# Substitutions in a nanobody designed against ImpE

The starting design is a 114-residue nanobody (VHH) that prediction cannot place reliably on its target, the type VI secretion system protein ImpE from Pseudomonadota. All structures and outcomes here are computed, from evaluation of predicted interfaces, and none is measured.

Target sequence: MTPEDCLKLGNLDESLRLLQDRIKKQPSNSQDRIFLFQLLAVMGQWDRALTQLKVVKELDDSSIAMVLMYHQVIACERIREQVFLGQKEPMIIGEPKQWIALMIQALRLAAEEKYEASQTFRMQAFEEAPSLGGTINNESFAWLADSDARIGPVIEAIIDGRYIWTSLENLRSIVIEEPVDLRDVVWLPTHFTWQNGGENYGLMPARYPRSYQTDPLLALSRKTVWQEFPHDLSIGYGQKMWITDQSEYPLLETRTIDIKPASSHVEG

Starting nanobody: QVQLVESGGGLVQAEGSLRLSCLVSGDVFSKALLGWYRQAPGKQREFVARISSKGTTKYADSVRGRFTISKDNSKKTLYLQMGSLQPEDTAVYYCRLFPFLQYWGQGTQVTVSS

Backbone model:
């Protein structure tokens, strides 16, 4: 049984053991080292993943761009974990709206187990956030949000080496690549087009923070589960899930989101 | 403020029926994605059924053919008609509303005796 076979079955520990045995036989195989980096990232072993990226850089000049990018991406994921622990604030792209500040405050209060105060700010933020129509995978919606109460109408991304939050009103489109590499179940390459016509290539986190802690299927973004806390706080683990007025959309099955600009809504 | 109030739970014998209701306050009902979830003791909360803003339904495989989700926009009420109930359907049933947010009701207990 190969490490790849164990991975398909969702057995991360066995996949890791078999891959390490394969590497012991040929330590300079850069493809196996890239696989190890990715498996460690799925498992949330950040320091070990960074060590493997360093090894890949020394072994394979053609991988240098990937190595440099994912070094920054892992740093961003560590910041993201701290944001969701209430220990750091995300960088905001776009006009700093009051409702985004209220979301940050609500998240910090929830992390401090102050659930009632957190709910008050979260509900105010949700009332103030814009409700924008558009399409997701060519299916229309009147509004779109993340299913996790800590995120809701916020868009999170990794752009230019920074973990950021923004509002859907700042975006014209989000184009998400089909997952190809194992690391894509952690961070999906994504092309962002802003309302002003600017563009960025970046990544979108594919799973909720710290999804690697309990169940390998959550770490692999193969399912989503919800944990309930007092005062209507529902926290996700596993694959991120968009919701609209029409349906739920797993992030790994999302390819395009197109947003109608707020200024183009002549009906009201 | 949006509030969800479930009702209609209780004790019922196997093969019996119950109808659950969820009254939703606020002006968001007609454009929301609405659903029912359930949680048996010691288990994770699981999906039962949902209905879109346009009335499209989806069911968990375990309840398909036995349960029917519906809504009445004028009464702002979501329903779950449960038939052919079995002991494994015993759970707390929650309604869930998504105007943009996840809102849950407090739950209503359904107990199916053999």
């Amino acid at each position: 049984m190969t490490p790849e076979d164990c991975l398909k079955l969702g057995n991360l520990d066995e996949s890791l053991r078999l891959l390490q045995d394969r590497i012991k036989k040929q330590p300079s195989n850069s493809q196996d080292r890239i696989f190890l980096f990715q498996l460690l990232a799925v498992m949330g072993q950040w320091d070990r993943a960074l060590t493997q990226l360093k090894v890949v850089k020394e072994l394979d000049d053609s991988s240098i761009a990937m190595v440099l990018m994912y070094h920054q991406v892992i740093a961003c994921e560590r910041i993201r974990e701290q944001v969701f622990l209430g220990q750091k604030e995300p960088m905001i792209i776009g006009e700093p709206k009051q409702w985004i500040a209220l979301m940050i405050q609500a998240l910090r209060l929830a992390a401090e187990e102050k659930y009632e105060a957190s709910q008050t700010f979260r509900m105010q933020a949700f009332e103030e956030a814009p409700s924008l129509g558009g399409t997701i995978n060519n299916e229309s919606f009147a509004w779109l949000a993340d299913s996790d109460a800590r995120i809701g109408p916020v868009i999170e991304a990794i752009i230019d080496g920074r973990y950021i939050w923004t509002s859907l009103e700042n975006l014209r489109s989000i184009v998400i690549e089909e997952p190809v590499d194992l690391r894509d179940v952690v961070w999906l390459p994504t092309h962002f087009t802003w309302q002003n016509g600017g563009e960025n290539y970046g990544l979108m986190p594919a799973r909720y923070p710290r999804s690697y802690q309990t169940d390998p299927l959550l770490a692999l973004s193969r399912k989503t589960v919800w944990q309930e806390f007092p005062h209507d706080l529902s926290i996700g683990y596993g694959q991120k899930m968009w919701i609209t007025d029409q349906s739920e959309y797993p992030l790994l099955e999302t390819r395009t989101i197109d947003i109608k600009p707020a200024s183009s809504h002549v009906e009201g | 403020q949006v509030q969800l109030v479930e009702s209609g739970g209780g004790l019922v014998q196997a093969e019996g029926s119950l109808r659950l209701s969820c009254l939703v306050s606020g002006d968001v009902f007609s454009k929301a994605l609405l659903g029912w979830y359930r949680q048996a003791p010691g288990k994770q909360r699981e999906f039962v059924a949902r209905i879109s803003s346009k009335g499209t339904t989806k069911y968990a495989d375990s309840v398909r053919g036995r349960f029917t989700i519906s809504k009445d926009n004028s009464k702002k009420t979501l329903y779950l008609q449960m038939g052919s109930l079995q002991p494994e359907d015993t759970a707390v049933y929650y309604c869930r509303l998504f105007p943009f947010l996840q809102y849950w009701g407090q739950g209503t207990q359904v107990t199916v005796s053999s």

Numbering is sequential along each chain and follows no antibody scheme. Every substitution is in the nanobody, and each round is compared with the best design so far, called the reference.

## Round 1: V28G, F98H and P99V

Combining V28G in CDR1 with F98H and P99V in CDR3 is predicted to stabilize the complex. A credible pose emerges, with H98 against the target's I243 and V99 grazing its W143, while G28 makes no lasting contact. Removing proline may free the loop, but the three effects cannot be separated. This design becomes the reference.

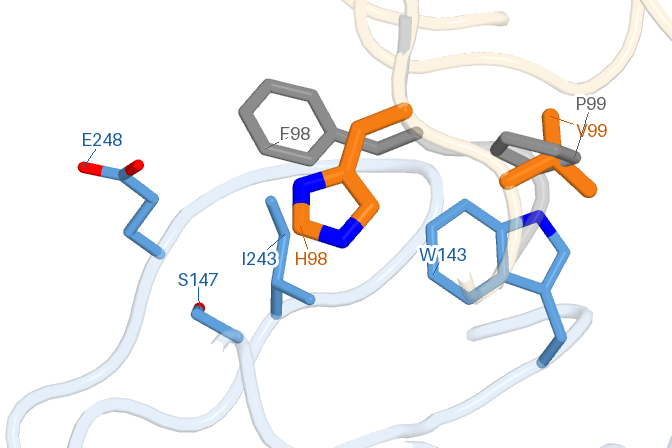
F98H and P99V near target W143 and I243, with old side chains gray, new ones orange and target residues blue. Only one of the repeated predictions is pictured each time, with dashes for its possible hydrogen bonds; the text counts only contacts that most of the models share.

## Round 2: K31L and V99P

K31L in CDR1 with V99P in CDR3 leaves the score essentially level. The pose changes: position 31 trades a backbone hydrogen bond to the target's W143 for nonpolar contact with its M123, and P99 rests on W143. These exchanges may offset one another, and the reference stays.

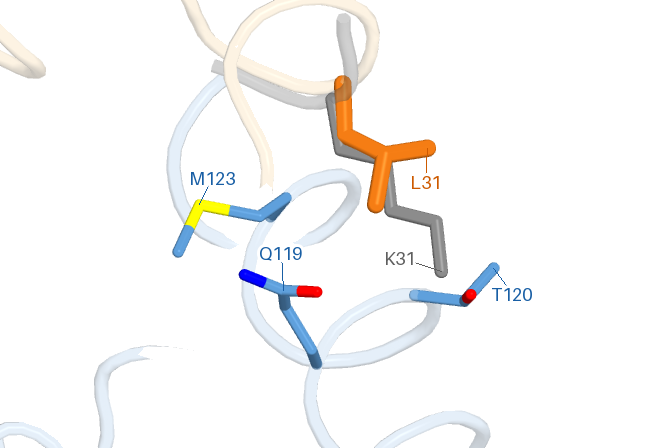
K31L near target Q119, T120 and M123, with the old binder superimposed on the new pose.

## Round 3: S30E

S30E is predicted to make no appreciable difference to binding. Neither serine nor glutamate at this CDR1 position engages the target consistently, so the added charge has no evident partner. It is not adopted.

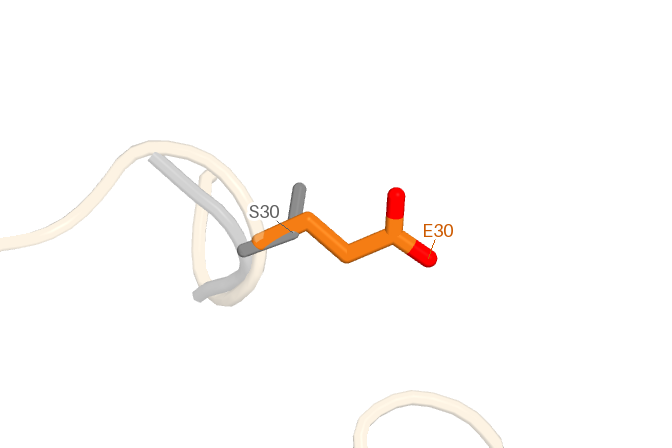
S30E, with no target residue near enough to draw.

## Round 4: R96N, H98N and F100Y

The CDR3 substitutions R96N, H98N and F100Y together match the reference by the score. N96 gives up arginine's salt bridge to the target's E248, while N98 adds contact with W143. Y100 keeps phenylalanine's contacts, reaches P153 and hydrogen-bonds to the target backbone at P130 and S131. These gains may compensate for the lost charge pair. The reference is unchanged.

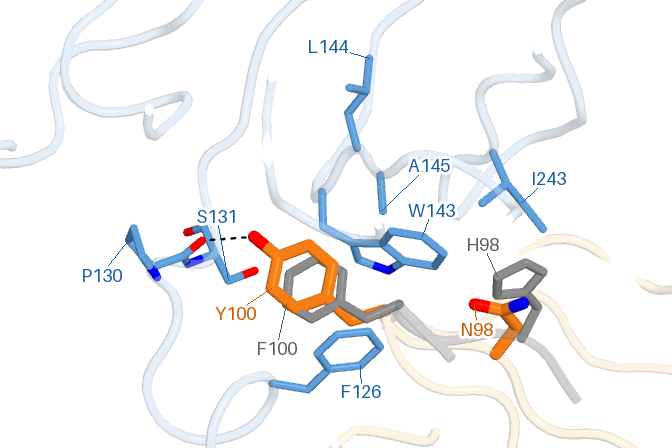
F100Y and H98N among target F126, P130, S131, W143 and I243.

## Round 5: L33S and V99Y

L33S in CDR1 with V99Y in CDR3 is predicted to destabilize the complex severely. In the reference, L33 lies against the target's I243 and S247, and V99 brushes W143; the variant has no dependable pose. Serine removes nonpolar surface and tyrosine adds bulk, and either could be responsible. The pair is discarded.

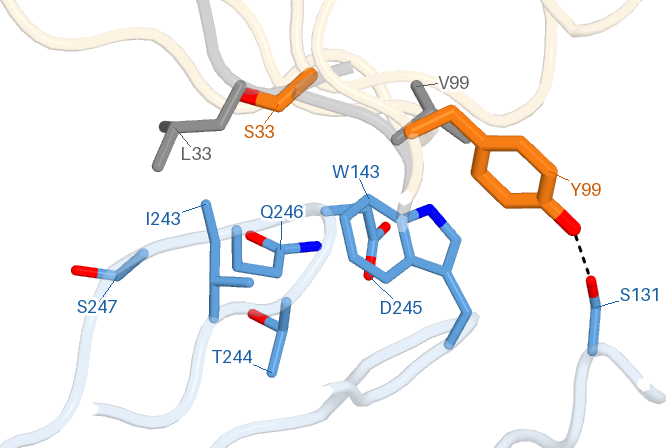
L33S and V99Y near target W143, I243 and S247.

## Round 6: F100M

By the score, F100M is markedly superior. In CDR3, methionine preserves the ring's contacts with target F126, S131 and W143 and exchanges A145 for P153. A flexible nonpolar chain may fit this largely hydrophobic site better than a rigid ring. Although the nanobody's Q102 loses a hydrogen bond to the backbone of target S147, this becomes the reference.

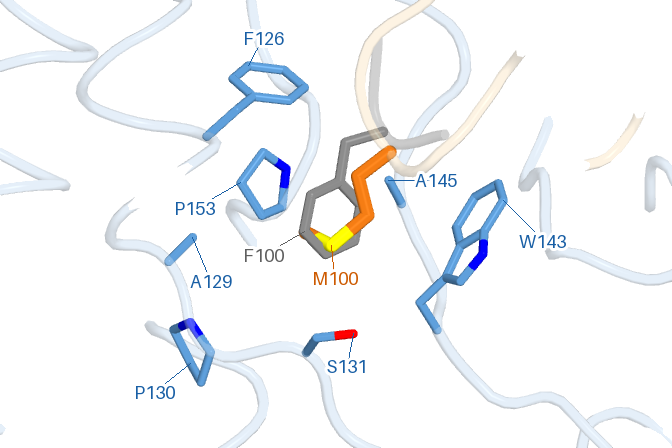
F100M among target F126, S131, W143, A145 and P153.

## Round 7: R50Y, S53K and Q102L

R50Y and S53K in CDR2, with Q102L in CDR3, are predicted to impair binding greatly. In the reference, R50 hydrogen-bonds to target S247 and pairs with E248, S53 bonds to D245 and Q246, and Q102 skims S234. The variant cannot be placed reliably. Disruption of the CDR2 polar network is a plausible but unisolated cause, and the set is dropped.

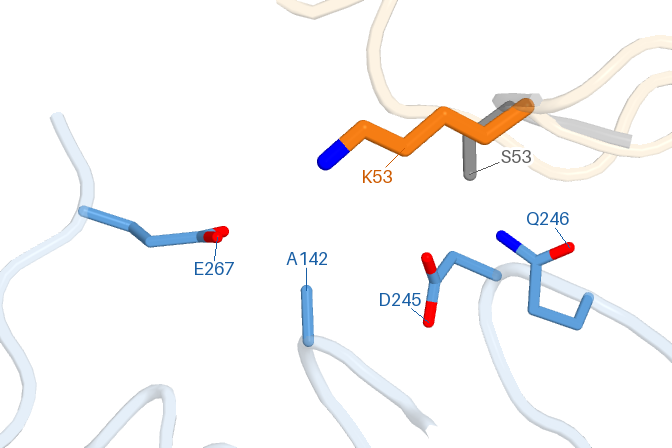
S53K near target A142, D245 and Q246.

## Round 8: S30E and M100G

S30E with M100G is predicted to stabilize the complex substantially. E30 still finds no partner, and G100 only lightly touches target F126, W143, A145, G152 and P153. Nearby, the nanobody's V99 now packs against F126, and its Q102 and W104 gain hydrogen bonds to D232.

Removing the side chain may let CDR3 settle into a better position. Since S30E alone was neutral in an earlier background, glycine is the likelier contributor. Both enter the reference.

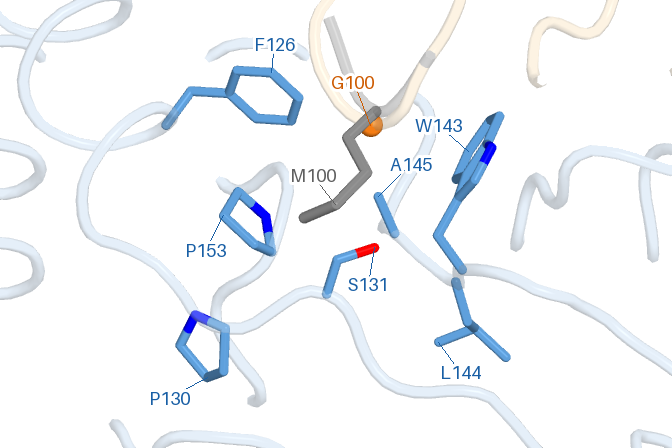
M100G near target F126, W143, A145 and P153.

## Round 9: K31L and S52N

Predicted binding is about the same with K31L in CDR1 and S52N in CDR2. Position 31 keeps its hydrogen bond to target W143, which uses the nanobody's backbone and needs no lysine. N52, like serine, packs and hydrogen-bonds at target Q246, now to its backbone. The reference stands.

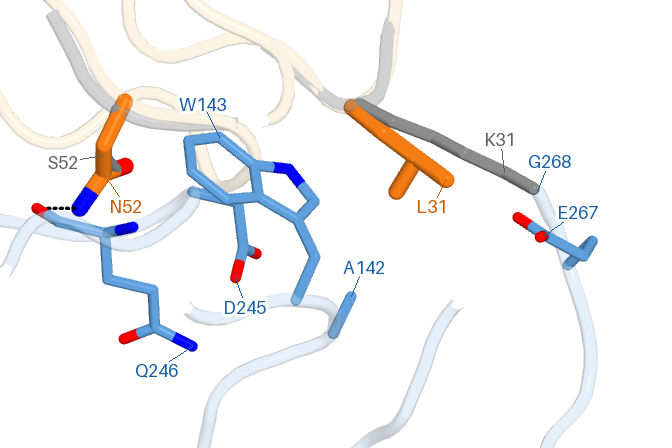
S52N and K31L near target W143, D245 and Q246.

## Round 10: S52Y

S52Y is far inferior by the score. Tyrosine spreads over target D245, Q246 and S247 but forfeits serine's hydrogen bond to Q246. The nanobody's L33 loses contact with D245 and S247, and its Q1 with M123, suggesting that the ring displaces the binder. New contacts elsewhere, including a salt bridge from nanobody R45 to target D232, do not compensate. Serine stays.

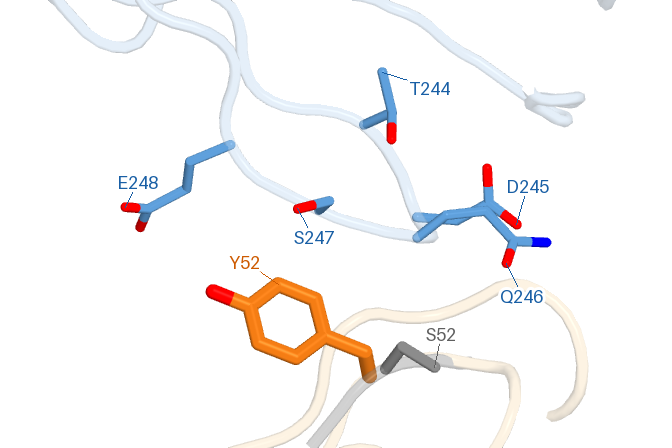
S52Y beside target D245, Q246 and S247.

## Round 11: L33T

A large predicted impairment of binding follows L33T. Leucine covers target I243, D245 and S247; threonine keeps I243 alone and hydrogen-bonds to the backbone of T244. Despite some gains elsewhere, CDR2 loses its bonds from S52 to target Q246 and from K54 to target S140. The shorter side chain may alter how the neighbouring loop sits. Leucine is retained.

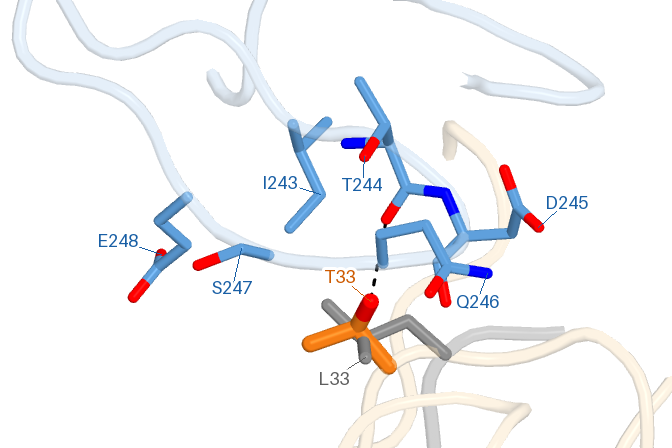
L33T beside target I243, T244, D245 and S247.

## Round 12: R96Y

R96Y is predicted to destabilize the complex strongly and is set aside. The salt bridge to target E248 disappears, tyrosine makes no persistent contact, and the nanobody's Q102 loses its hydrogen bonds to D232 and S234. Round 4 tolerated asparagine here alongside other changes, so the ring's disturbance of CDR3 may matter as well as the missing charge.

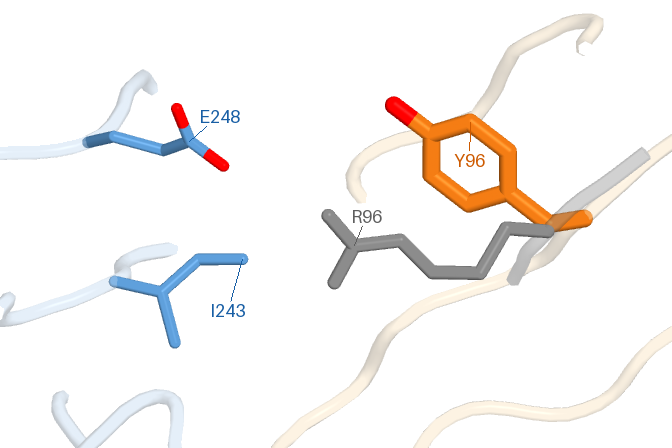
R96Y near target I243 and E248.

## Round 13: A32K, K54E and H98M

A32K, K54E and H98M, one in each CDR, yield a design much inferior by the score. In the reference, A32 grazes target D245, K54 bonds to S140 and rests on Q246, and H98 lies against W143 and I243. No reliable pose remains. Crowding at 32 or charge reversal near an acidic surface could contribute, but no single cause is established. None is kept.

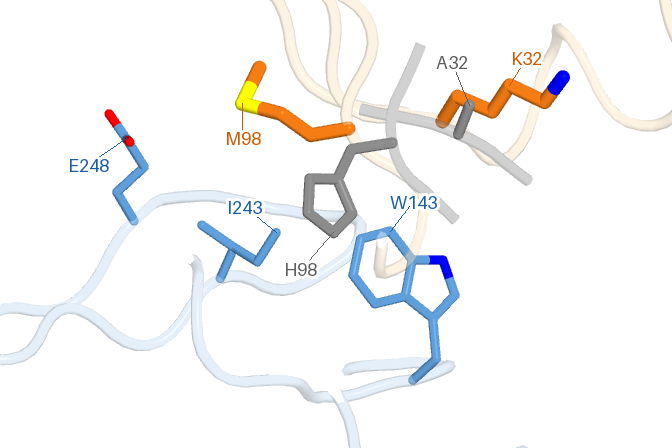
H98M and A32K near target W143, I243 and E248.

## Round 14: S53R and V99T

S53R in CDR2 with V99T in CDR3 is predicted to be roughly neutral. R53 loses serine's other hydrogen bonds to target D245 and Q246 but keeps the packing and backbone-to-backbone bond at D245, which may be what matters most. T99 touches F126 more lightly than valine and brushes W143. The reference holds.

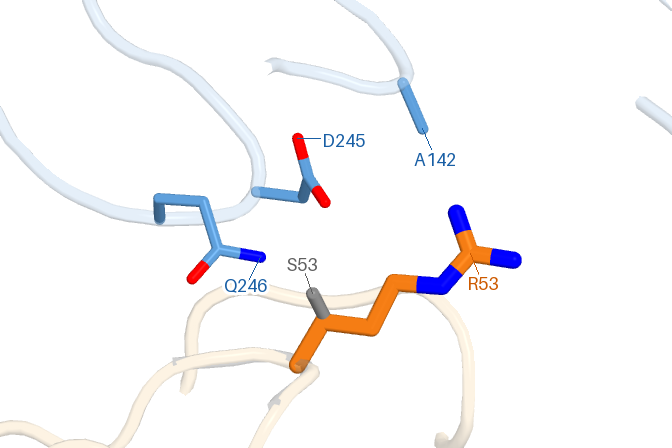
S53R near target A142, D245 and Q246.

## Round 15: L33V

L33V is predicted to impair binding sharply. Valine meets the same target residues as leucine, I243, D245 and S247, so its own contacts do not explain the result. As with threonine, the hydrogen bonds from nanobody S52 and K54 vanish, suggesting that short, β-branched side chains here shift CDR2. Leucine remains.

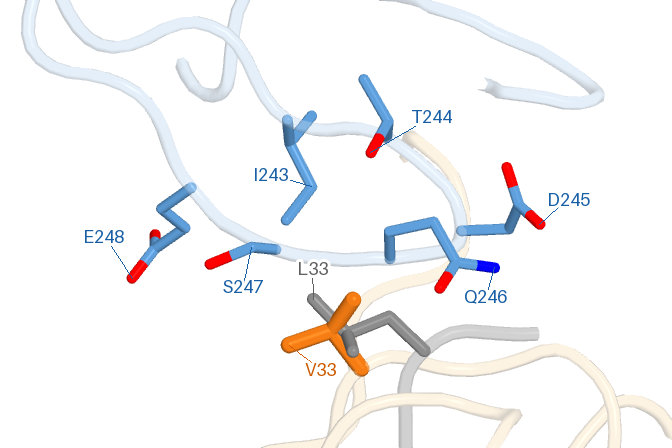
L33V beside target I243, D245 and S247.

## Round 16: S52T, V99S and Y103F

With S52T in CDR2 and V99S and Y103F in CDR3, the design is far inferior by the score. T52 still touches target Q246 but lacks serine's hydrogen bond, and S99 only skims F126, where valine packed. F103 sits more firmly on M123 than tyrosine did. The lost bond echoes round 10, though blame cannot be assigned to one substitution. The reference is kept.

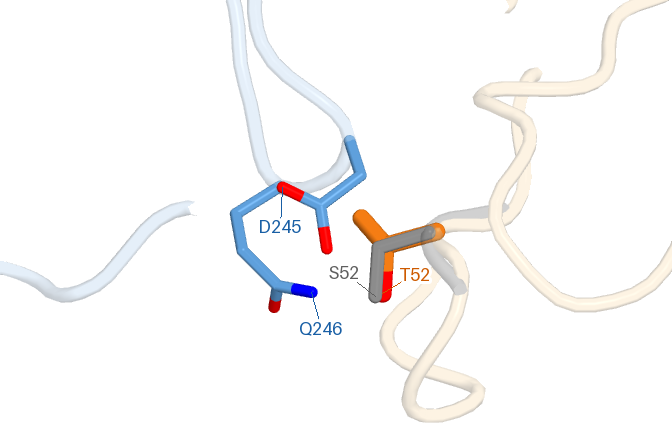
S52T beside target D245 and Q246.

## The final design

The best design is that of round 8, carrying V28G, S30E, F98H, P99V and F100G relative to the start. It is far superior to the start by the score, and its interface is predicted with confidence.

Final nanobody: QVQLVESGGGLVQAEGSLRLSCLVSGDGFEKALLGWYRQAPGKQREFVARISSKGTTKYADSVRGRFTISKDNSKKTLYLQMGSLQPEDTAVYYCRLHVGLQYWGQGTQVTVSS

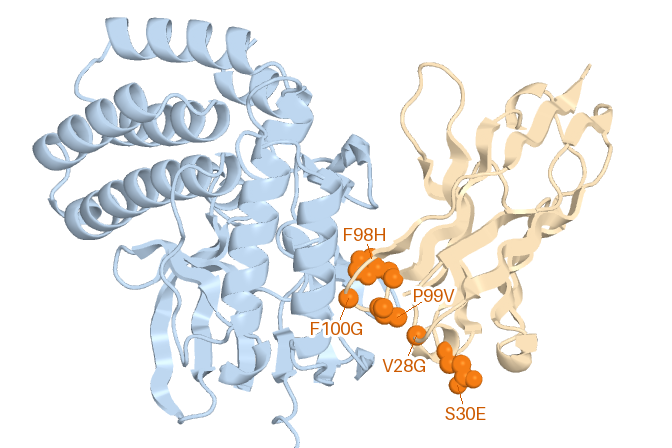
The final complex, with the target pale blue, the nanobody pale orange and side chains that differ from the start as orange spheres.

## What ImpE wants from a binder

Along target residues I243 to E248, the predictions favor a nonpolar contact surrounded by polar ones. The nanobody's L33 covers I243, D245 and S247, while R50 and R96 offer positive charge to E248. Position 52 suits a compact side chain that hydrogen-bonds to Q246, serine or perhaps asparagine, and K54 bonds to S140. Positions 31 and 53 bond through their backbones, to W143 and D245, and appear more tolerant.

Around target M123, F126 and W143, the predictions favor moderate side chains and little bulk at position 100. The nanobody's H98 packs against W143 and I243, V99 against F126, and L101 against R122, M123 and F126. With glycine at 100, Q102 and W104 also hydrogen-bond to target D232.

The predictions disfavor shortening L33, placing tyrosine at 52 or 96, and restoring bulk at 100. They favor preserving the hydrogen bonds of neighbouring loops over adding contacts at any one side chain.